# Substitutions in a minibinder against glucose-specific EIIA

The target is the bacterial PTS system glucose-specific EIIA component.

Target sequence: MFSKLFKTPGDVLASPAEGKTIDISEVPDPTFSEGILGKGIAIIPTGNTVYSPCDGTIDLMFDTGHAVNIISDTGAEILIHIGLETVSLKGKHFKTFMNSGDKVKKGDKLIEFERQAIADEGFNTVIPMVICNSDAYEEITPEPGKDVVPGDTIITLKKQGA

Starting binder sequence: MKDLELLKLLKKVVDENEDEIVEAYIKLGGTKEVDNFEQVLEAIKEVVPKETFEEIIKKIEELPNLNLVKHLLIRKMKRLMQ

This is the structural model for those sequences.
């Protein structure tokens, strides 16, 4: 109790999308499933909108809108990638609402994507969310197998020495 | 998948040579505002064996889209410049 009053709240990341969480190892793309980009989670989406998982800053909004990199206020470097190989759509089916350098709060709308249209063109719509500076963390605890809405906690972080 | 091999190689190279790459980058005029992928590559070139650098360049030339690799390398270099 006393420590919580004088320290930051637990460092968490919220689901950026409505859907179901799966373990990152279940993503059928070795770029994500082998952990090279960092530890994380994935969401099988049921909605059409990606929201910020945290308070932070948009480090890079990809101009194609298929991905976004966010630096949280606590220093987590988060990559959210909408679908697999969807960079090849060259922005088709994506609409961005934020720009690189913008400050965000948890739950702010970032990207709309036409989920069914992307699936109809033969793309997997799964949404990996990975922490690119995972080696800065003593523990990264994802919550796979969970039905989620935007704002639900899906990753808990513990920085080294925290 | 094609960027996977390059990301693995770059991660290995940078993780094994962090201090040397930072030193080379600074000597080349690099600053904390890391915004030049080619300048980071030149720093890596100064540090790694010729054969390793040739492999990096070959894999870069094989990629149709380098944006993710560029961003991640730039981000890593910014972390190292802290």
């Amino acid at each position: 109790m006393f420590s919580k009053l004088f320290k930051t709240p637990g460092d968490v990341l919220a689901s950026p999308a409505e859907g179901k969480t799966i373990d990152i190892s279940e993503v059928p793309d070795p770029t994500f499933s082998e952990g090279i980009l960092g530890k994380g989670i994935a969401i099988i989406p049921t909605g059409n909108t990606v929201y910020s998982p945290c308070d932070g800053t948009i480090d890079l909004m990809f101009d194609t809108g298929h991905a976004v990199n966010i630096i949280s206020d606590t220093g987590a470097e988060i990559l959210i990638h909408i679908g697999l190989e969807t960079v090849s759509l060259k922005g088709k089916h994506f609409k961005t609402f934020m720009n690189s350098g913008d400050k965000v709060k948890k739950g702010d709308k970032l990207i709309e994507f036409e989920r069914q249209a992307i699936a109809d063109e033969g793309f997997n719509t799964v949404i990996p969310m990975v922490i690119c500076n995972s080696d800065a963390y003593e523990e990264i605890t994802p919550e796979p197998g969970k039905d989620v809405v935007p704002g639900d906690t899906i990753i808990t972080l513990k920085k080294q020495g925290a | 998948m094609k960027d996977l091999e390059l990301l693995k190689l770059l991660k290995k190279v940078v993780d094994e040579n962090e201090d040397e790459i930072v030193e080379a980058y600074i000597k080349l005029g690099g600053t904390k505002e890391v915004d030049n992928f080619e300048q980071v590559l030149e720093a890596i070139k100064e540090v790694v064996p010729k054969e390793t650098f040739e492999e990096i360049i070959k894999k870069i030339e094989e990629l149709p889209n380098l944006n993710l690799v560029k961003h991640l390398l730039i981000r890593k270099m910014k972390r190292l410049m802290q």

All structures and outcomes here come from computational predictions of the interface, not from measurements.

1. Is p.Met1Gly + p.Leu7Lys + p.Leu68Gln worth making? Probably not; predicted binding falls steeply. In the starting binder, Met1 rests against target Asp29, Leu7 grazes Thr31, Ile36 and Leu37, and Leu68 meets Phe62 and Leu79. The mutant cannot be placed reliably, perhaps because so much nonpolar surface disappears. The starting sequence remains the working design.

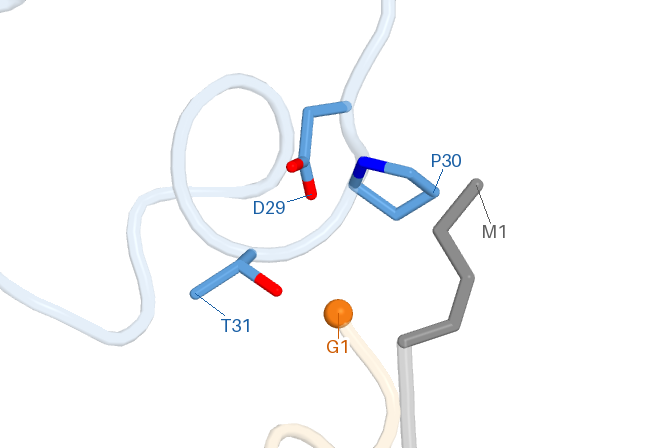
p.Met1Gly overlaid on the starting pose near target Asp29, Pro30 and Thr31, with the old side chain gray, the new orange and target residues blue. Only one of the repeated predictions is pictured each time, with dashes for its possible hydrogen bonds; the discussion ignores those that don't recur across predictions.

2. Does p.Leu4Arg improve, impair or maintain binding? It is predicted to improve it greatly. Arginine keeps leucine's packing from helix 1 against target Pro30, Thr31 and Ile36, and adds a salt bridge to Glu34. Its long stem and positive tip seem to suit this acid-edged patch. Binder Met1 also gains contacts with target Asp29, Thr31 and Phe32. This becomes the working design.

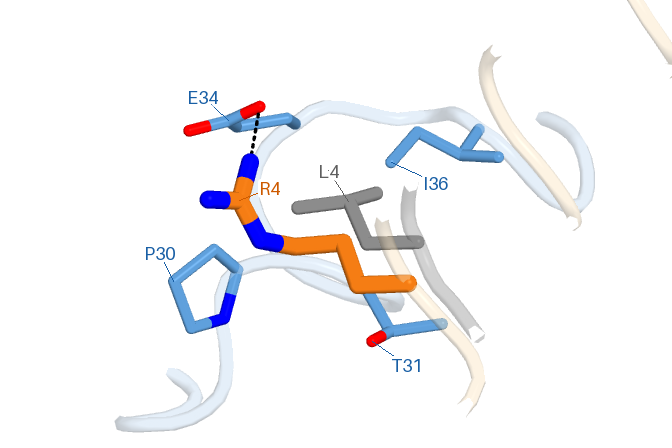
p.Leu4Arg beside target Pro30, Thr31, Glu34 and Ile36.

3. Does p.Arg4Lys + p.Lys8Phe + p.Leu68Gly disrupt association with the target? Yes, severe disruption is predicted. The substitutions alter the binder residues that meet target Glu34, Ile36 and Phe62, respectively. Glycine removes a side chain and may loosen helix 4, but without a dependable pose, no single substitution can be blamed. None is kept.

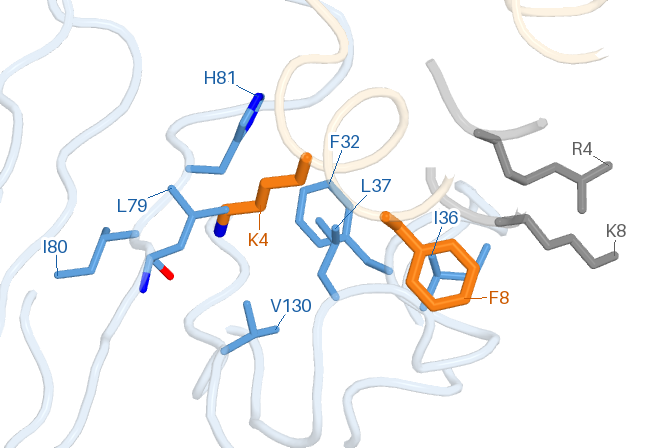
p.Arg4Lys + p.Lys8Phe overlaid on the earlier pose, with target Phe32, Ile36 and Leu37.

4. Would I regret ordering p.Met1His + p.Leu72Ile + p.Arg79Ser? Probably; computed binding is much worse, and no trustworthy complex emerges. In the working design, Met1 lies against target Asp29, Thr31, Phe32 and Glu85, Leu72 skims Leu37 and Cys132, and Arg79 pairs with Glu77. Serine cannot form that salt bridge, which may contribute. The mutant is dropped.

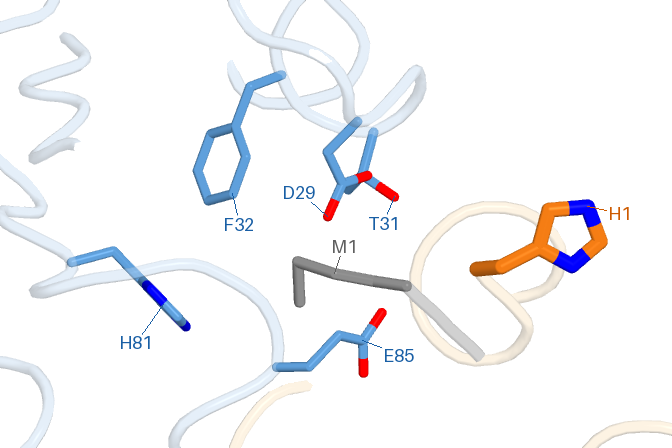
p.Met1His overlaid on the earlier pose near target Asp29, Thr31, Phe32 and Glu85.

5. If we introduce p.Met1Ser + p.Asn67Asp + p.Leu72Phe, should the binder improve? Yes, improvement is expected. Ser1 trades methionine's broad contacts for a hydrogen bond to target Thr31, Asp67 stays against target Phe62, and the larger Phe72 settles onto target Leu37. Binder Arg75 gains a salt bridge to Asp59, while Leu68 eases off target Leu79. The credit cannot be divided, and all three carry forward.

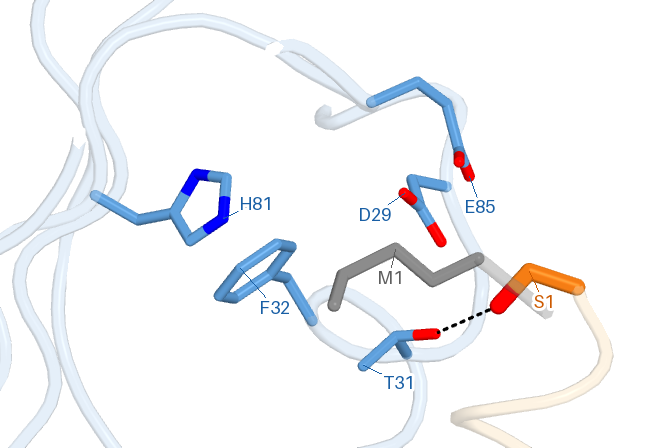
p.Met1Ser with target Asp29, Thr31, Phe32 and Glu85.

6. Is p.Arg4Lys + p.Lys11Ile + p.Leu68Pro worth a try? Probably not; a large loss of binding is predicted. Beforehand, binder Arg4 bridges to target Glu34, while Lys11 and Leu68 make only glancing contact with the target. Proline may distort helix 4, though the mutant's placement is too uncertain to tell. The working design stands.

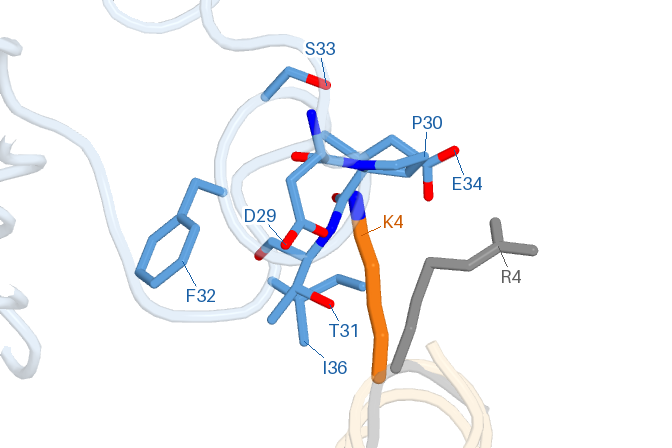
p.Arg4Lys overlaid on the earlier pose near target Pro30, Thr31, Glu34 and Ile36.

7. Will p.Arg75Val strengthen, weaken or preserve binding? It is predicted to weaken it sharply. From helix 4, Arg75 forms salt bridges with target Asp59 and Glu77, which the short, neutral valine only brushes. Since this substitution comes alone, it is good evidence that those charge pairs matter. Arg75 stays.

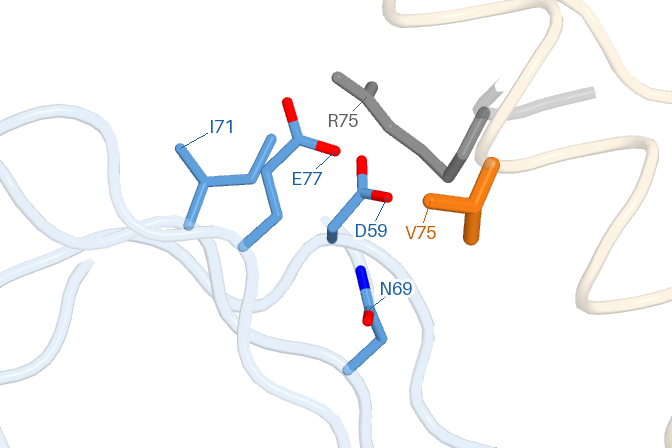
p.Arg75Val facing target Asp59, Asn69, Ile71 and Glu77.

8. Does p.Arg4Leu + p.Arg79Asn interfere with association? Yes, modelled association is far weaker. Leu4 retains only target Pro30, giving up Thr31, Ile36 and the Glu34 salt bridge. Asn79 has no lasting partner where arginine reaches target Glu77 and Asn133. New packing elsewhere, including binder Lys11 and Phe72 against target Ile36, apparently cannot compensate. Both arginines remain.

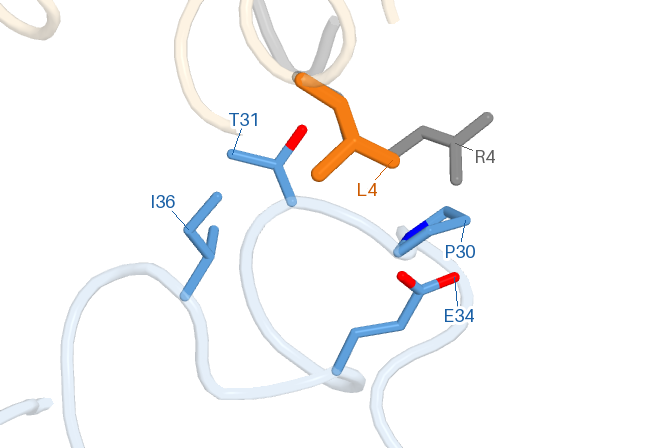
p.Arg4Leu beside target Pro30, Thr31, Glu34 and Ile36.

9. Is p.Leu7Trp + p.Lys11Val an order I would regret? Probably; predicted binding drops heavily. Trp7 extends leucine's contact with target Leu37 to Thr31 and Ile36, while Val11, like lysine, hardly reaches Ile36. Binder Ser1 loses its hydrogen bond to target Thr31, but the contacts do not clearly explain so large a fall. Neither substitution is kept.

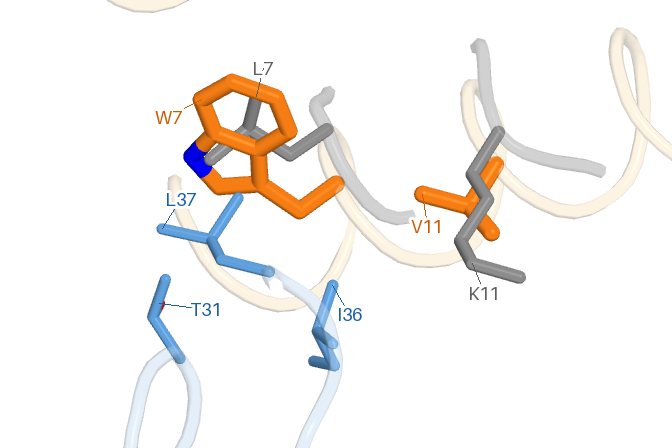
p.Leu7Trp + p.Lys11Val with target Thr31, Ile36 and Leu37.

10. Should we expect a better binder from p.Leu7Gln? No, expect a steep decline. Binder Leu7 sits against target Leu37, and with glutamine there is no reliable pose. A polar amide is probably a poor partner for this greasy spot. Leu7 is retained.

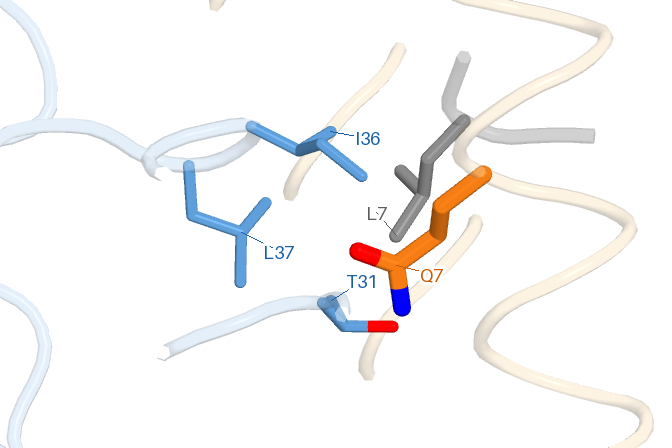
p.Leu7Gln near target Thr31, Ile36 and Leu37.

11. Would p.Arg79His be worthwhile? Probably not; binding is predicted to fall a long way. Histidine still touches target Asn133 but loses arginine's packing and salt bridge with Glu77. Shorter and mostly neutral, it seems unable to serve that acid, even though binder Arg75 adds packing there. Arg79 stays.

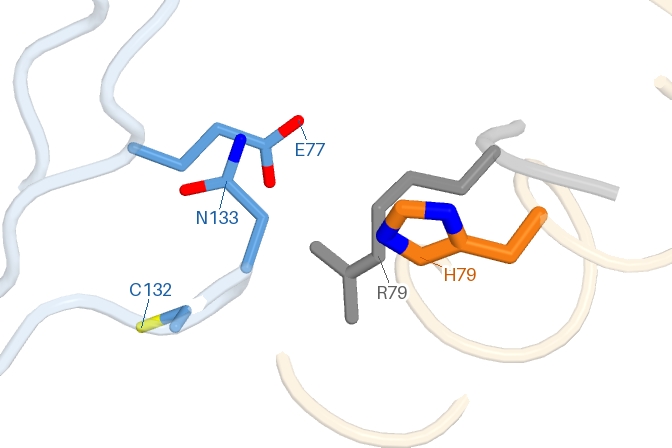
p.Arg79His with target Glu77, Cys132 and Asn133.

12. Does p.Ser1Asn + p.Leu68Trp + p.Arg75Tyr help binding, hurt it or leave it alone? It is expected to hurt badly. In the working design, Ser1 hydrogen-bonds to target Thr31, Leu68 lies loosely by Leu37, Phe62 and Leu79, and Arg75 bridges Asp59 and Glu77. The mutant has no convincing placement. Losing the charge at 75 is a plausible contributor, given mutant 7. Nothing carries forward.

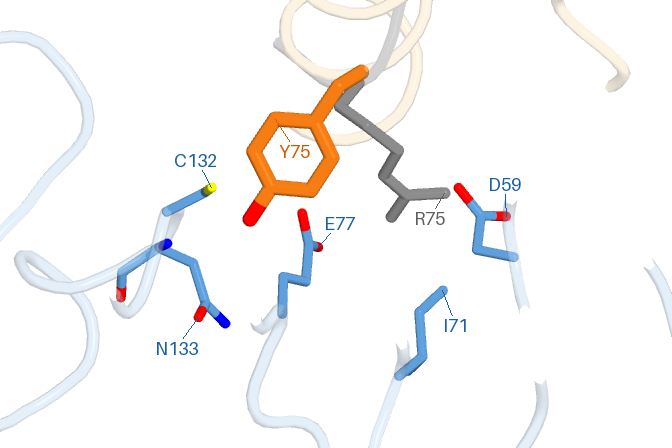
p.Arg75Tyr overlaid on the earlier pose near target Asp59, Ile71 and Glu77.

13. Does p.Asn65Ile upset the association? Yes, drastically so in the prediction. Asn65 sits in a binder loop against target Val87. Isoleucine might look a natural partner for valine, yet no dependable complex results. The contacts leave this unexplained, although asparagine can adopt loop shapes that isoleucine resists. Asn65 remains.

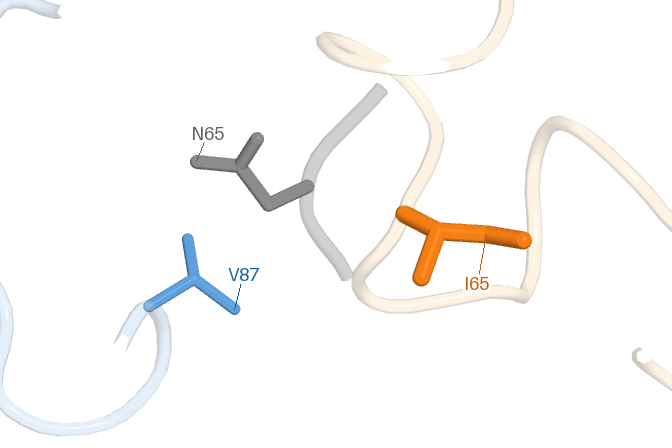
p.Asn65Ile overlaid on the earlier pose beside target Val87.

14. Would I be sorry to order p.Asp3Arg + p.Arg4Tyr? No, predicted binding improves. Binder Asp3 has no stable partner, whereas Arg3 forms salt bridges with target Asp29 and Glu85 and hydrogen-bonds to Thr31 in place of Ser1. Tyr4 gives up the salt bridge but lies against target Pro30, Glu34 and Ile36. Binder Asp67 also gains a hydrogen bond to target His66. Turning a negative charge positive near acids plausibly helps, though neither substitution is tested alone. Both join the working design.

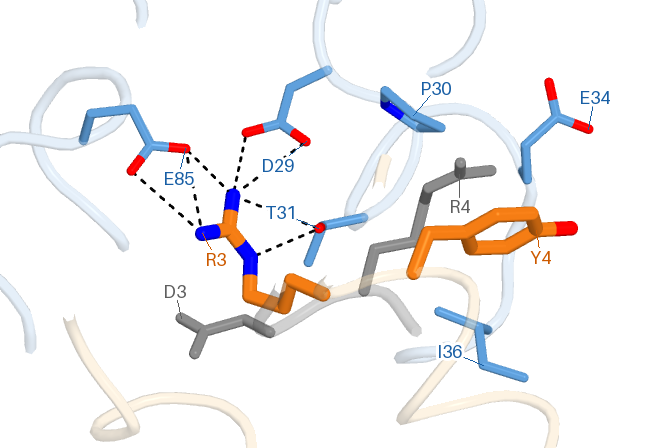
p.Asp3Arg + p.Arg4Tyr among target Asp29, Pro30, Thr31, Glu34, Ile36 and Glu85.

15. If we add p.Ser1Leu + p.Arg75Asn, should binding improve? No, expect a decline. Binder position 1 only skims the target with either side chain. Asn75 loses the salt bridges to target Asp59 and Glu77, and binder Arg79 stops packing against Glu77, so position 75 is the likelier cause. The working design is unchanged.

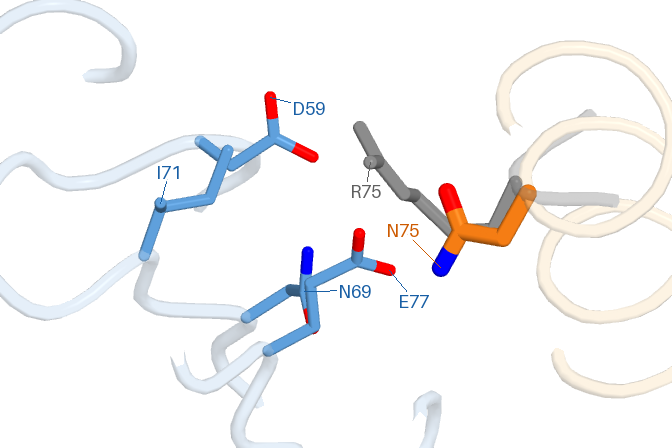
p.Arg75Asn facing target Asp59, Asn69, Ile71 and Glu77.

16. Is p.Leu68Tyr + p.Arg75Ile worth pursuing? Probably not; computed binding is far poorer. Tyr68 keeps leucine's current partners, target Phe32 and His81, and adds hydrogen bonds to Asp29 and the Glu85 backbone. But Ile75 exchanges arginine's salt bridges for contact with target Cys132, and binder His71 lets go of target Asn69. These losses appear to outweigh the additions, and the mutant is set aside.

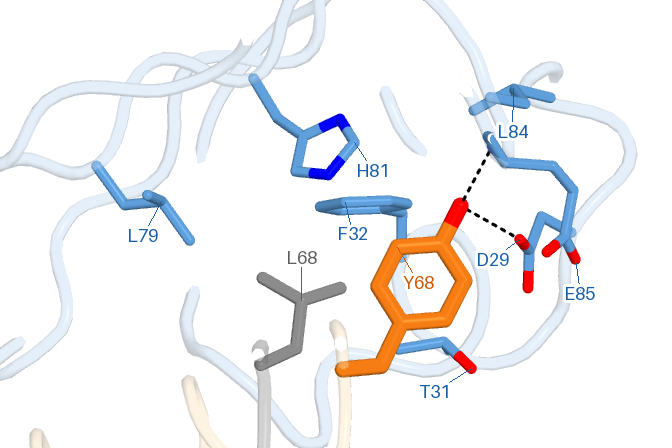
p.Leu68Tyr with target Asp29, Thr31, Phe32, His81 and Glu85.

The best design overall is mutant 14, predicted to bind far better than the start, from which it differs by p.Met1Ser + p.Asp3Arg + p.Leu4Tyr + p.Asn67Asp + p.Leu72Phe.

Final sequence: SKRYELLKLLKKVVDENEDEIVEAYIKLGGTKEVDNFEQVLEAIKEVVPKETFEEIIKKIEELPNLDLVKHFLIRKMKRLMQ

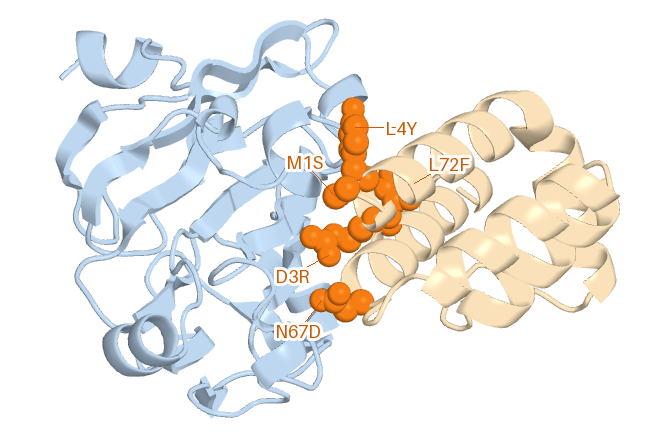
The whole final complex, with the target pale blue, the binder pale orange and side chains that differ from the start as orange spheres.

The predictions favor long, positive side chains facing this target's acids. Binder Arg75 and Arg79, joined by Lys78, engage the patch formed by target Asp59 and Glu77, while Arg3 serves target Asp29 and Glu85. At binder position 4, the favored designs carry arginine or tyrosine, which cover target Pro30 and Ile36 and also reach Glu34.

They also favor nonpolar packing, with binder Leu7 and Phe72 against target Leu37, and Leu68 against target Phe32 and His81. Binder Asp67 and His71 cover target Phe62 and hydrogen-bond to His66 and Asn69, respectively.

The predictions argue against replacing binder Arg75 or Arg79 with uncharged residues, making position 7 polar, or putting isoleucine at 65. Tryptophan at 7 and replacements for Leu68 also fare poorly, though they appear only alongside other substitutions.